# Fitting a minibinder to the β-sheet of porin LC

The binder covered an exposed strand edge and the adjoining sheet face of its target, a segment of outer membrane porin protein LC from Enterobacteriaceae. All structures and outcomes here were predicted computationally, and none was tested by experiment.

Target sequence: MSVDYNIEGFGFVGAYSKSDRTNEQAGDGYGDNAEVWSLAAKYDANNIYAAMMYGETRNMTVLANDHFANKTQNFEAVVQYQFDFGLRPSLGYVYSKGKDLYARDGHKGVDADRVNYIEVGTWYYFNKNMNVYTAYKFNLLDKDDAAITDAATDDQFAVGIVYQF

Starting binder, 64 residues: VLDNLPFALRRAAAQAIRDGDDDDDDGAKVDVIKLYDSPDYSIYLVIVKNGGKKTIIFHINFNL

Folding the sequences together gives this model.
């Protein structure tokens, strides 16, 4: 379920989803529900694109080697500007915190960050059919948190070519 | 739909959807093919179909 509202370049979205798994997991005895909600806002006008999102997930994953689902708190923001000559720089930030990790049998879990980085990059548009891009990930994730969440802390670099027909 | 894509590719795919024909963007479909994977870098091919438009993204991601 989602609700969106748009006015003169601004956009606003709220979304919620709940998944019931009780009937599909016979013998589980465990009536888990996966829940996701998010709120987002954007501005897309005057050669400016800016957006932000905050959302939470809970009980998204059950099974494999872990009987507990994680809860996450998530934030993302981006700002971009489209130059008329084809360059489109972008600055973004992505953050995710895992909460109550590794909880079992009523024992409290721990909180630790899963994702924490700044993205800097740009597109260059040759025409409406072709562009290229490059980006750099400044990884801000604390190594102590990464040890708990088993996440990477390395920086990353990317390049790409895009064709649109 | 896009949340499992590597760094920068998710944003590039989202941008390709926004760059498509602005008349119709519902039902956009994204196919992701990992062409190569190693500890140092990975190569992806992404195909986006949106409103009769096709977009192909060739992406290389380097772990530093």
């Amino acid at each position: 379920m989602s609700v969106d509202y748009n006015i003169e370049g601004f956009g606003f979205v709220g979304a919620y989803s709940k998944s019931d798994r009780t009937n599909e997991q016979a013998g589980d005895g465990y009536g888990d529900n996966a829940e996701v909600w998010s709120l987002a806002a954007k501005y897309d006008a005057n050669n400016i694109y800016a957006a932000m999102m905050y959302g939470e997930t809970r009980n998204m994953t059950v099974l494999a080697n872990d009987h507990f689902a994680n809860k996450t708190q998530n934030f993302e923001a981006v700002v971009q500007y489209q130059f008329d000559f084809g360059l489109r720089p972008s600055l973004g930030y992505v953050y995710s915190k895992g909460k109550d990790l590794y909880a079992r049998d009523g024992h409290k879990g721990v909180d630790a960050d899963r994702v924490n980085y700044i993205e800097v990059g740009t597109w260059y548009y040759f025409n409406k059919n072709m562009n290229v891009y490059t980006a750099y990930k400044f990884n801000l994730l604390d190594k102590d948190d990464a040890a708990i969440t088993d996440a990477a802390t390395d920086d990353q670099f990317a390049v790409g070519i895009v064709y649109q027909f | 739909v896009l949340d499992n894509l590597p760094f920068a590719l998710r944003r590039a795919a989202a941008q390709a959807i926004r760059d498509g024909d602005d008349d119709d963007d519902d039902g956009a479909k994204v196919d992701v093919i990992k062409l190569y994977d190693s500890p140092d870098y990975s190569i992806y091919l992404v195909i986006v179909k949106n409103g009769g438009k096709k977009t192909i993204i060739f992406h290389i991601n380097f772990n530093l």

The binder's third strand paired with the target's last strand, while its helix and the preceding loop lay across the sheet. Each variant was built on the best design so far and compared with it. Residues belong to the binder unless marked as the target's.

## Variant 1

The changes were p.Gln15Asn, p.Asp21Gly and p.Asn61His. Helix residue Gln15 had rested on target Trp123, loop residue Asp21 had no lasting contact, and strand residue Asn61 had grazed target residues 156–158.

Predicted affinity turned out higher, and all three were kept. Asn15 hydrogen-bonded to target Gln80, His61 packed against target Ala158, and Asp19 gained a salt bridge to target Arg88. Together these may have outweighed the lost bridge between Arg11 and target Glu119.

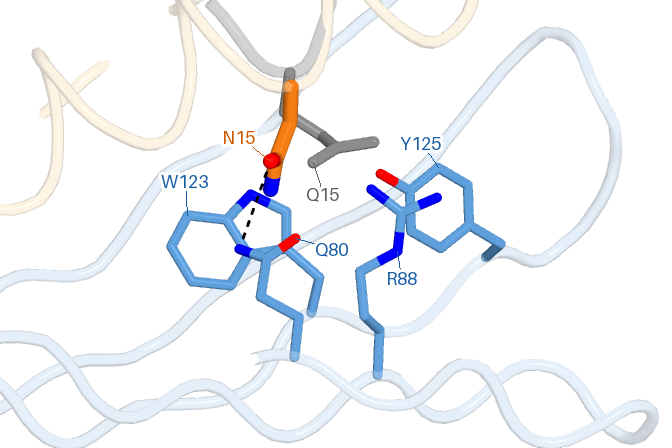
The p.Gln15Asn change, old side chain gray and new orange, with target Gln80, Arg88, Trp123 and Tyr125 in blue. Dashes in these pictures mark polar contacts in a single prediction; the text goes by what most predictions agree on, which may be fewer bonds.

## Variant 2

This variant combined p.Ile60Met and p.Leu64Tyr. Ile60 and Leu64 had made backbone hydrogen bonds to target Val159 and Asp155, respectively, and Leu64 also lay against target Tyr136.

The predicted outcome was a loss of affinity, and neither was retained. Both backbone bonds survived, but Tyr64 lacked the packing against target Tyr136, a possible cause.

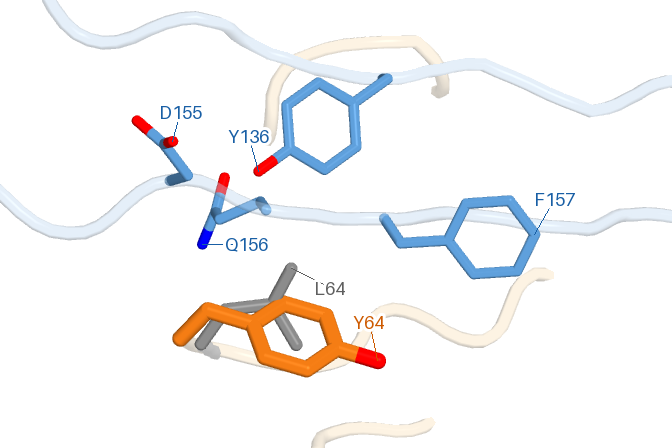
The p.Leu64Tyr change beside target Tyr136 and Asp155.

## Variant 3

Next came p.Ala12Met and p.His61Arg. Helix residue Ala12 had nestled against target Trp123 and Tyr133, and His61 against target Ala158.

The variant was expected to lose affinity and was dropped. Met12 touched the same rings, Arg61 shifted to target Gln156, and Asn15 and Arg18 lost their hydrogen bonds to target Gln80. The bulkier methionine may have displaced the helix.

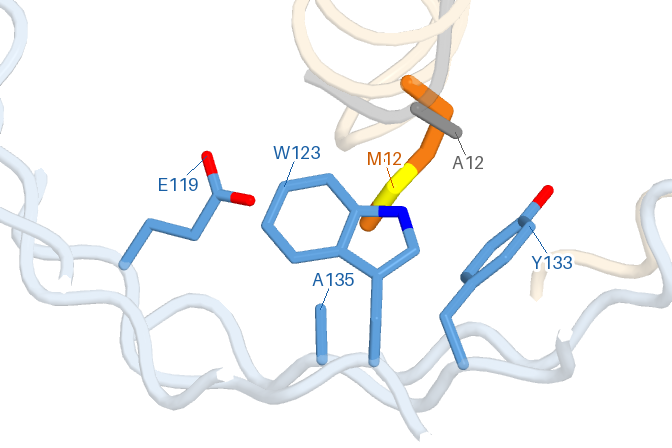
The p.Ala12Met change beside target Trp123 and Tyr133.

## Variant 4

The helix received p.Arg11Ser, p.Asn15Gln and p.Arg18Asp. Arg11 had contacted target Glu76, Val78 and Trp123; Asn15, target Gln80; and Arg18, target Asp44, Tyr49 and Gln80.

When these were modeled, the complex was greatly destabilized, and they were discarded. Ser11 hydrogen-bonded to target Glu119 and Gln15 returned to target Trp123, but Asp18 found no partner. Losing both arginines' salt bridges, plus that between Asp19 and target Arg88, probably contributed.

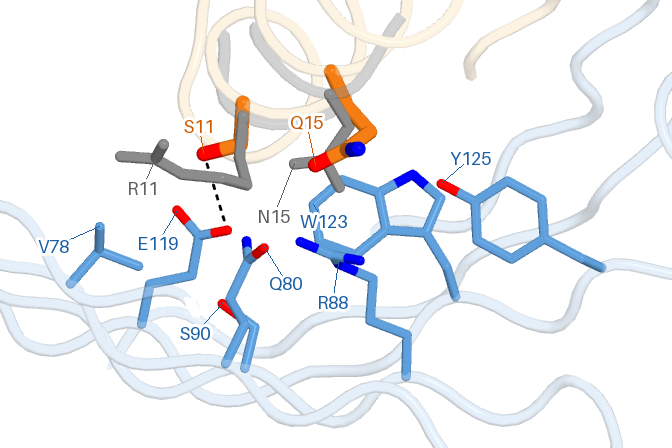
The p.Arg11Ser and p.Asn15Gln changes near target Gln80, Glu119 and Trp123.

## Variant 5

Here p.Arg11Val accompanied p.Thr55Gln. Arg11 had paired with target Glu76 and leaned on target Val78 and Trp123; strand residue Thr55 had hydrogen-bonded to target Gln164.

Computed affinity came out lower, and both were set aside. Val11 touched only target Trp123, apparently lacking arginine's reach and charge. Gln55 met target Gln164 without a hydrogen bond.

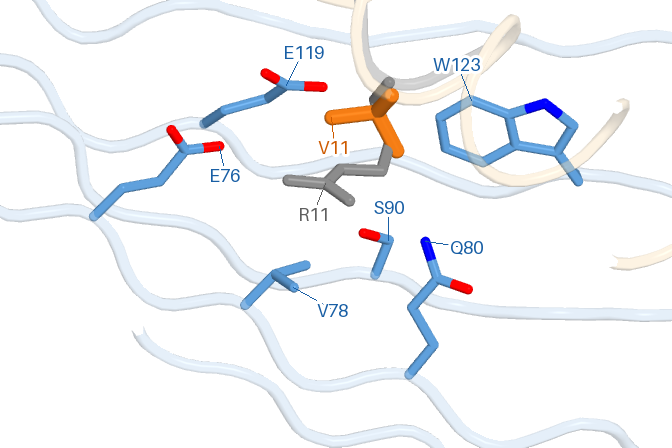
The p.Arg11Val change near target Glu76, Val78 and Trp123.

## Variant 6

The changes were p.Phe7Lys, p.Asn15Tyr and p.Thr55Val. Loop residue Phe7 had covered a broad target patch including Tyr117, Ala135, Lys137 and Ala158. Asn15 and Thr55 had hydrogen-bonded to target Gln80 and Gln164, respectively.

The prediction was a loss of affinity, so none was kept. Lys7 formed a salt bridge to target Glu76, while Arg10 lost its own. Tyr15 only brushed target Tyr125, and Val55 kept packing alone. Losing the aromatic cover and both hydrogen bonds plausibly explained the result.

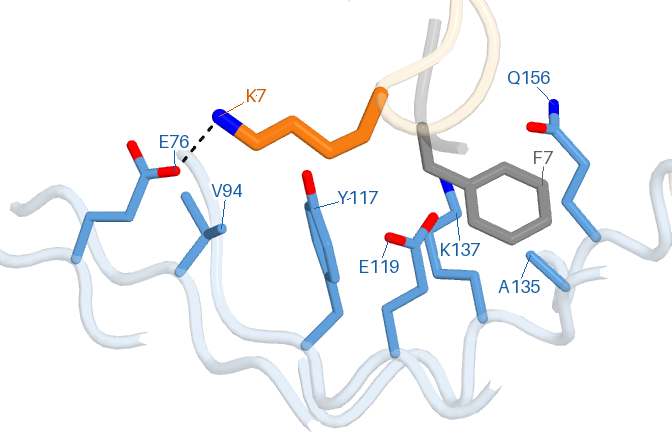
The p.Phe7Lys change near target Glu76, Tyr117 and Glu119.

## Variant 7

This variant paired p.Asp25Pro with p.Asn63His. Loop residue Asp25 had sat near the similarly charged target Asp4, and strand residue Asn63 had hydrogen-bonded to target Gln156.

It was predicted to gain affinity and became the best design so far. His63 bonded to both target Asp154 and Gln156, while Pro25 made no lasting contact. The extra bond, reduced repulsion or both may have helped.

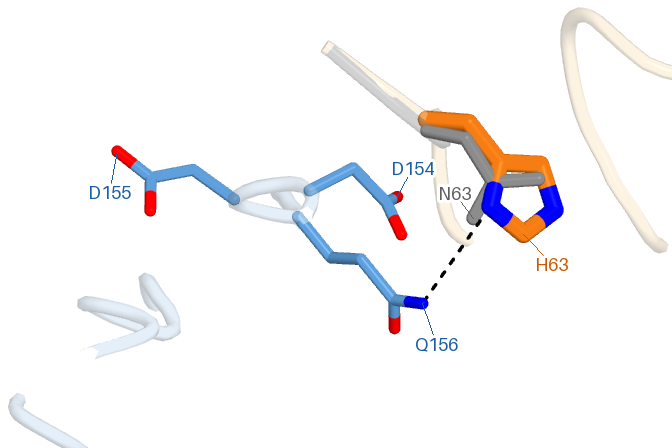
The p.Asn63His change beside target Asp154, Asp155 and Gln156.

## Variant 8

The helix received p.Arg11Asn and p.Arg18His. Arg11 had rested on target Val78 and Trp123, and Arg18 had engaged target Asp44, Tyr49 and Gln80.

The modeled complex was strongly destabilized, and both were dropped. Asn11 hydrogen-bonded to target Glu119 and His18 to target Asp44, but Ala12, Asn15 and Asp19 each lost a contact. The shorter side chains seemed unable to sustain the helix's wider network.

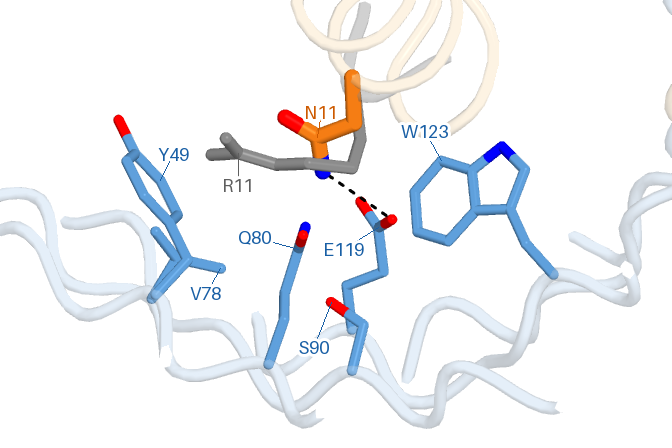
The p.Arg11Asn change near target Val78, Glu119 and Trp123.

## Variant 9

The changes p.Lys29Asp, p.Tyr36Phe and p.Pro39Asp altered two first-strand residues and a loop residue, none in regular contact with the target.

Predicted affinity turned out lower, and none was retained. The replacements also stayed off the target, and Thr55 recovered a hydrogen bond lost in variant 7, so the contacts did not explain the decline.

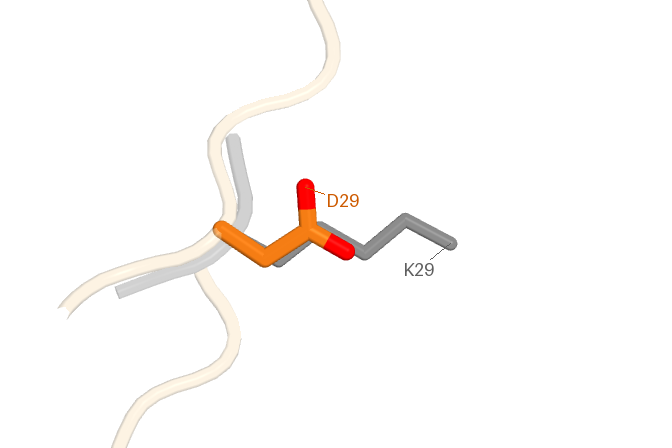
The p.Lys29Asp change, with no target residue close enough to draw.

## Variant 10

Next came p.Asp23Tyr, p.Lys54Ile and p.His61Phe. Loop residue Asp23 had no target partner, Lys54 had packed and backbone-paired with target Phe165, and His61 had touched target Ala158.

The computed outcome was a large loss of affinity, and the set was discarded. Tyr23 stayed free, Ile54 kept only the backbone bond, and Phe61 touched target Gln156 and Ala158. Lost packing at position 54 may have mattered, as may the disappearance of Asp19's bridge to target Arg88.

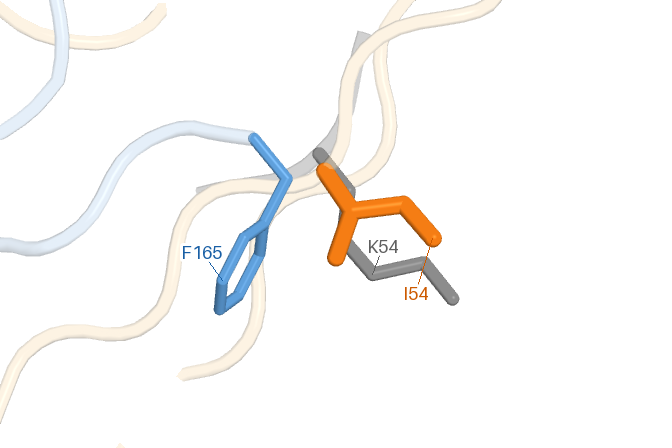
The p.Lys54Ile change beside target Phe165.

## Variant 11

Here p.Asp23Tyr joined p.Lys54Glu and p.His59Met. Asp23 had been free, Lys54 had lain against target Phe165, and strand residue His59 had hydrogen-bonded to target Tyr133.

The variant was expected to lose affinity and was not kept. Tyr23 remained unengaged, Glu54 retained only backbone pairing, and Met59 traded the hydrogen bond for packing against target Tyr133 and Ala158. Phe7 lost contact with target Phe157 and Ala158, perhaps crowded by the methionine.

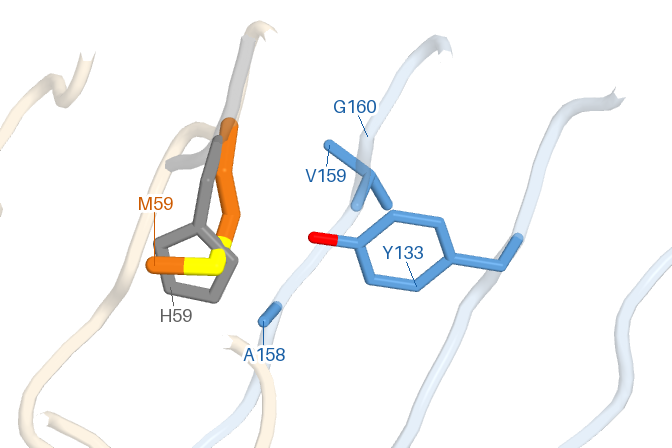
The p.His59Met change near target Tyr133 and Ala158.

## Variant 12

The changes were p.Phe7Asp, p.Asp19Gln and p.Ile60Phe. Phe7 had covered its broad patch, Asp19 had bonded to target Arg88 and Tyr125, and Ile60 had backbone-paired with target Val159.

Modeling them destabilized the complex, and they were dropped. Asp7 hydrogen-bonded to target Tyr117 and Gln19 to target Gln164, while Phe60 added packing against target Val159. These gains apparently could not replace Phe7's ring and Asp19's salt bridge.

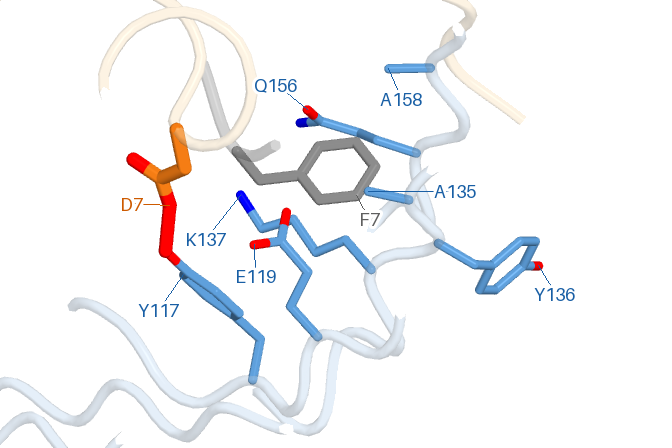
The p.Phe7Asp change near target Tyr117, Glu119 and Lys137.

## Variant 13

This variant combined p.Val1Glu at the amino terminus with p.Val48Ile in the second strand. Neither valine had consistently touched the target.

Computed affinity came out higher, and both were carried forward. Neither replacement engaged the target. Thr55 regained its hydrogen bond to target Gln164, but losing variants had shown that too, leaving the gain unexplained.

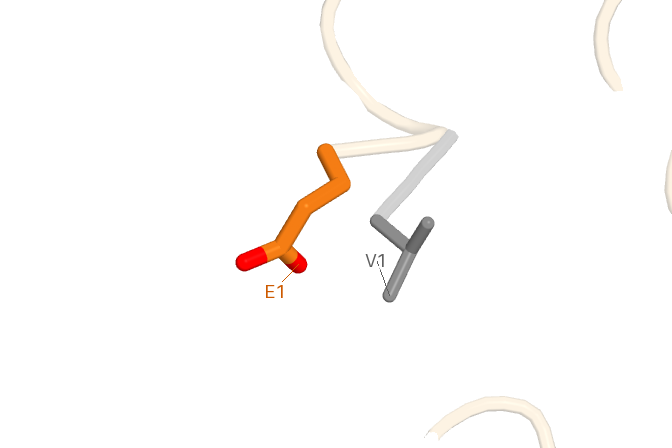
The p.Val1Glu change, with no target residue within drawing range.

## Variant 14

The helix received p.Arg18Ile and p.Asp19Val. Arg18 had bonded to target Asp44 and Gln80, and Asp19 to target Arg88 and Tyr125.

The prediction was a steep loss of affinity, and both were discarded. Ile18 retained only packing against target Tyr49, and Val19 skimmed target Tyr125 and Gln164. The likely reason was that hydrocarbon side chains form neither salt bridges nor hydrogen bonds.

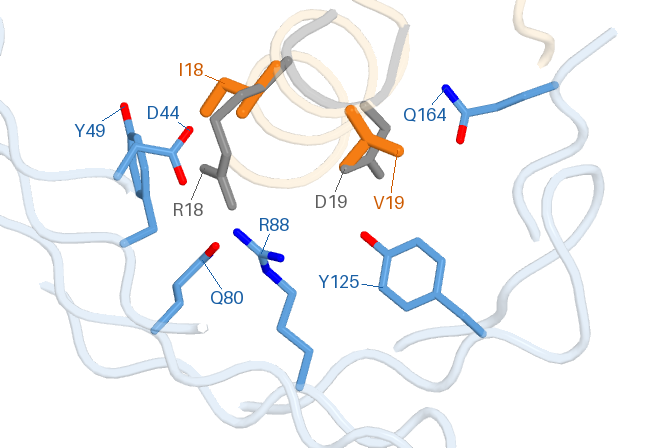
The p.Arg18Ile and p.Asp19Val changes near target Asp44, Tyr49, Arg88 and Tyr125.

## Variant 15

The changes p.Asp3Asn and p.Asn4Glu replaced two loop residues without lasting target contacts.

The variant was predicted to keep roughly the affinity of the best design so far and was not adopted. Both positions stayed off the interface, probably explaining the tolerance, although Arg11 gained a salt bridge to target Glu119.

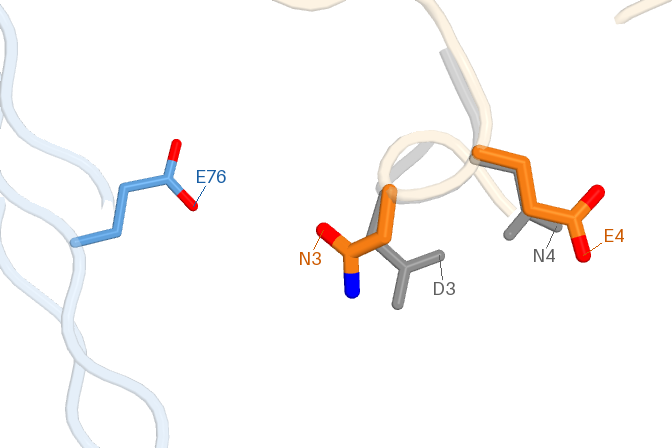
The p.Asp3Asn and p.Asn4Glu changes with target Glu76.

## Variant 16

Here p.Asn4Glu accompanied p.Tyr36Phe. Neither original residue had a regular target partner.

The modeled complex was essentially unaffected, and neither was kept. No contacts appeared. This tolerance suggested that variant 9's loss arose from position 29 or 39.

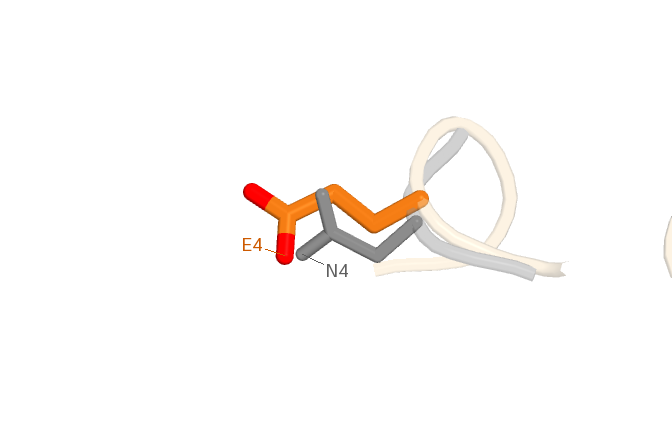
The p.Asn4Glu change, with no target residue near enough to show.

## The resulting design

Variant 13 was the overall best, with predicted binding far better than the start's. It carried p.Val1Glu, p.Gln15Asn, p.Asp21Gly, p.Asp25Pro, p.Val48Ile, p.Asn61His and p.Asn63His.

Final sequence: ELDNLPFALRRAAANAIRDGGDDDPDGAKVDVIKLYDSPDYSIYLVIIKNGGKKTIIFHIHFHL

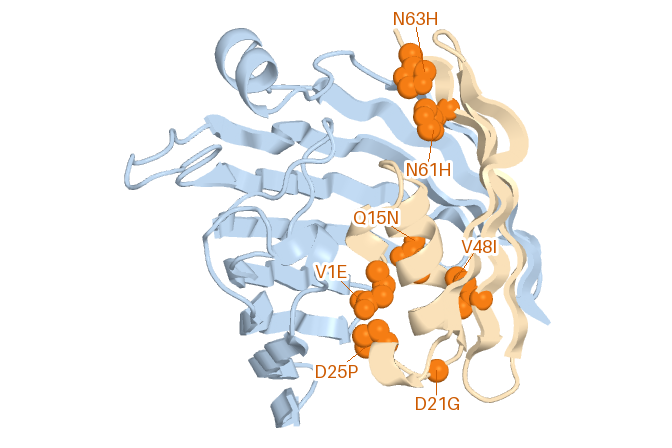
The final complex, target pale blue and binder pale orange, with side chains differing from the start as orange spheres.

## What this target wants

Because changes came in groups, individual preferences remain inferences. The predictions favored a binder strand, residues 54–64, backbone-paired along target residues 155–165. Lys54 and Leu64 packed against target aromatic rings at its ends, His61 covered target Ala158, and polar Thr55, His59 and His63 supplied hydrogen bonds.

Across the sheet, they favored an aromatic ring at binder position 7, a long arginine at 11, a small residue at 12 and a short amide at 15. Arg10, Arg18 and Asp19 complemented the charges of target Glu76, Asp44 and Arg88, respectively, and that last pairing vanished in every large predicted loss.

The predictions argued against charge at binder position 7, extra bulk at 12, shorter side chains at 11 or 18, and hydrophobic replacements for the charged pair at 18 and 19.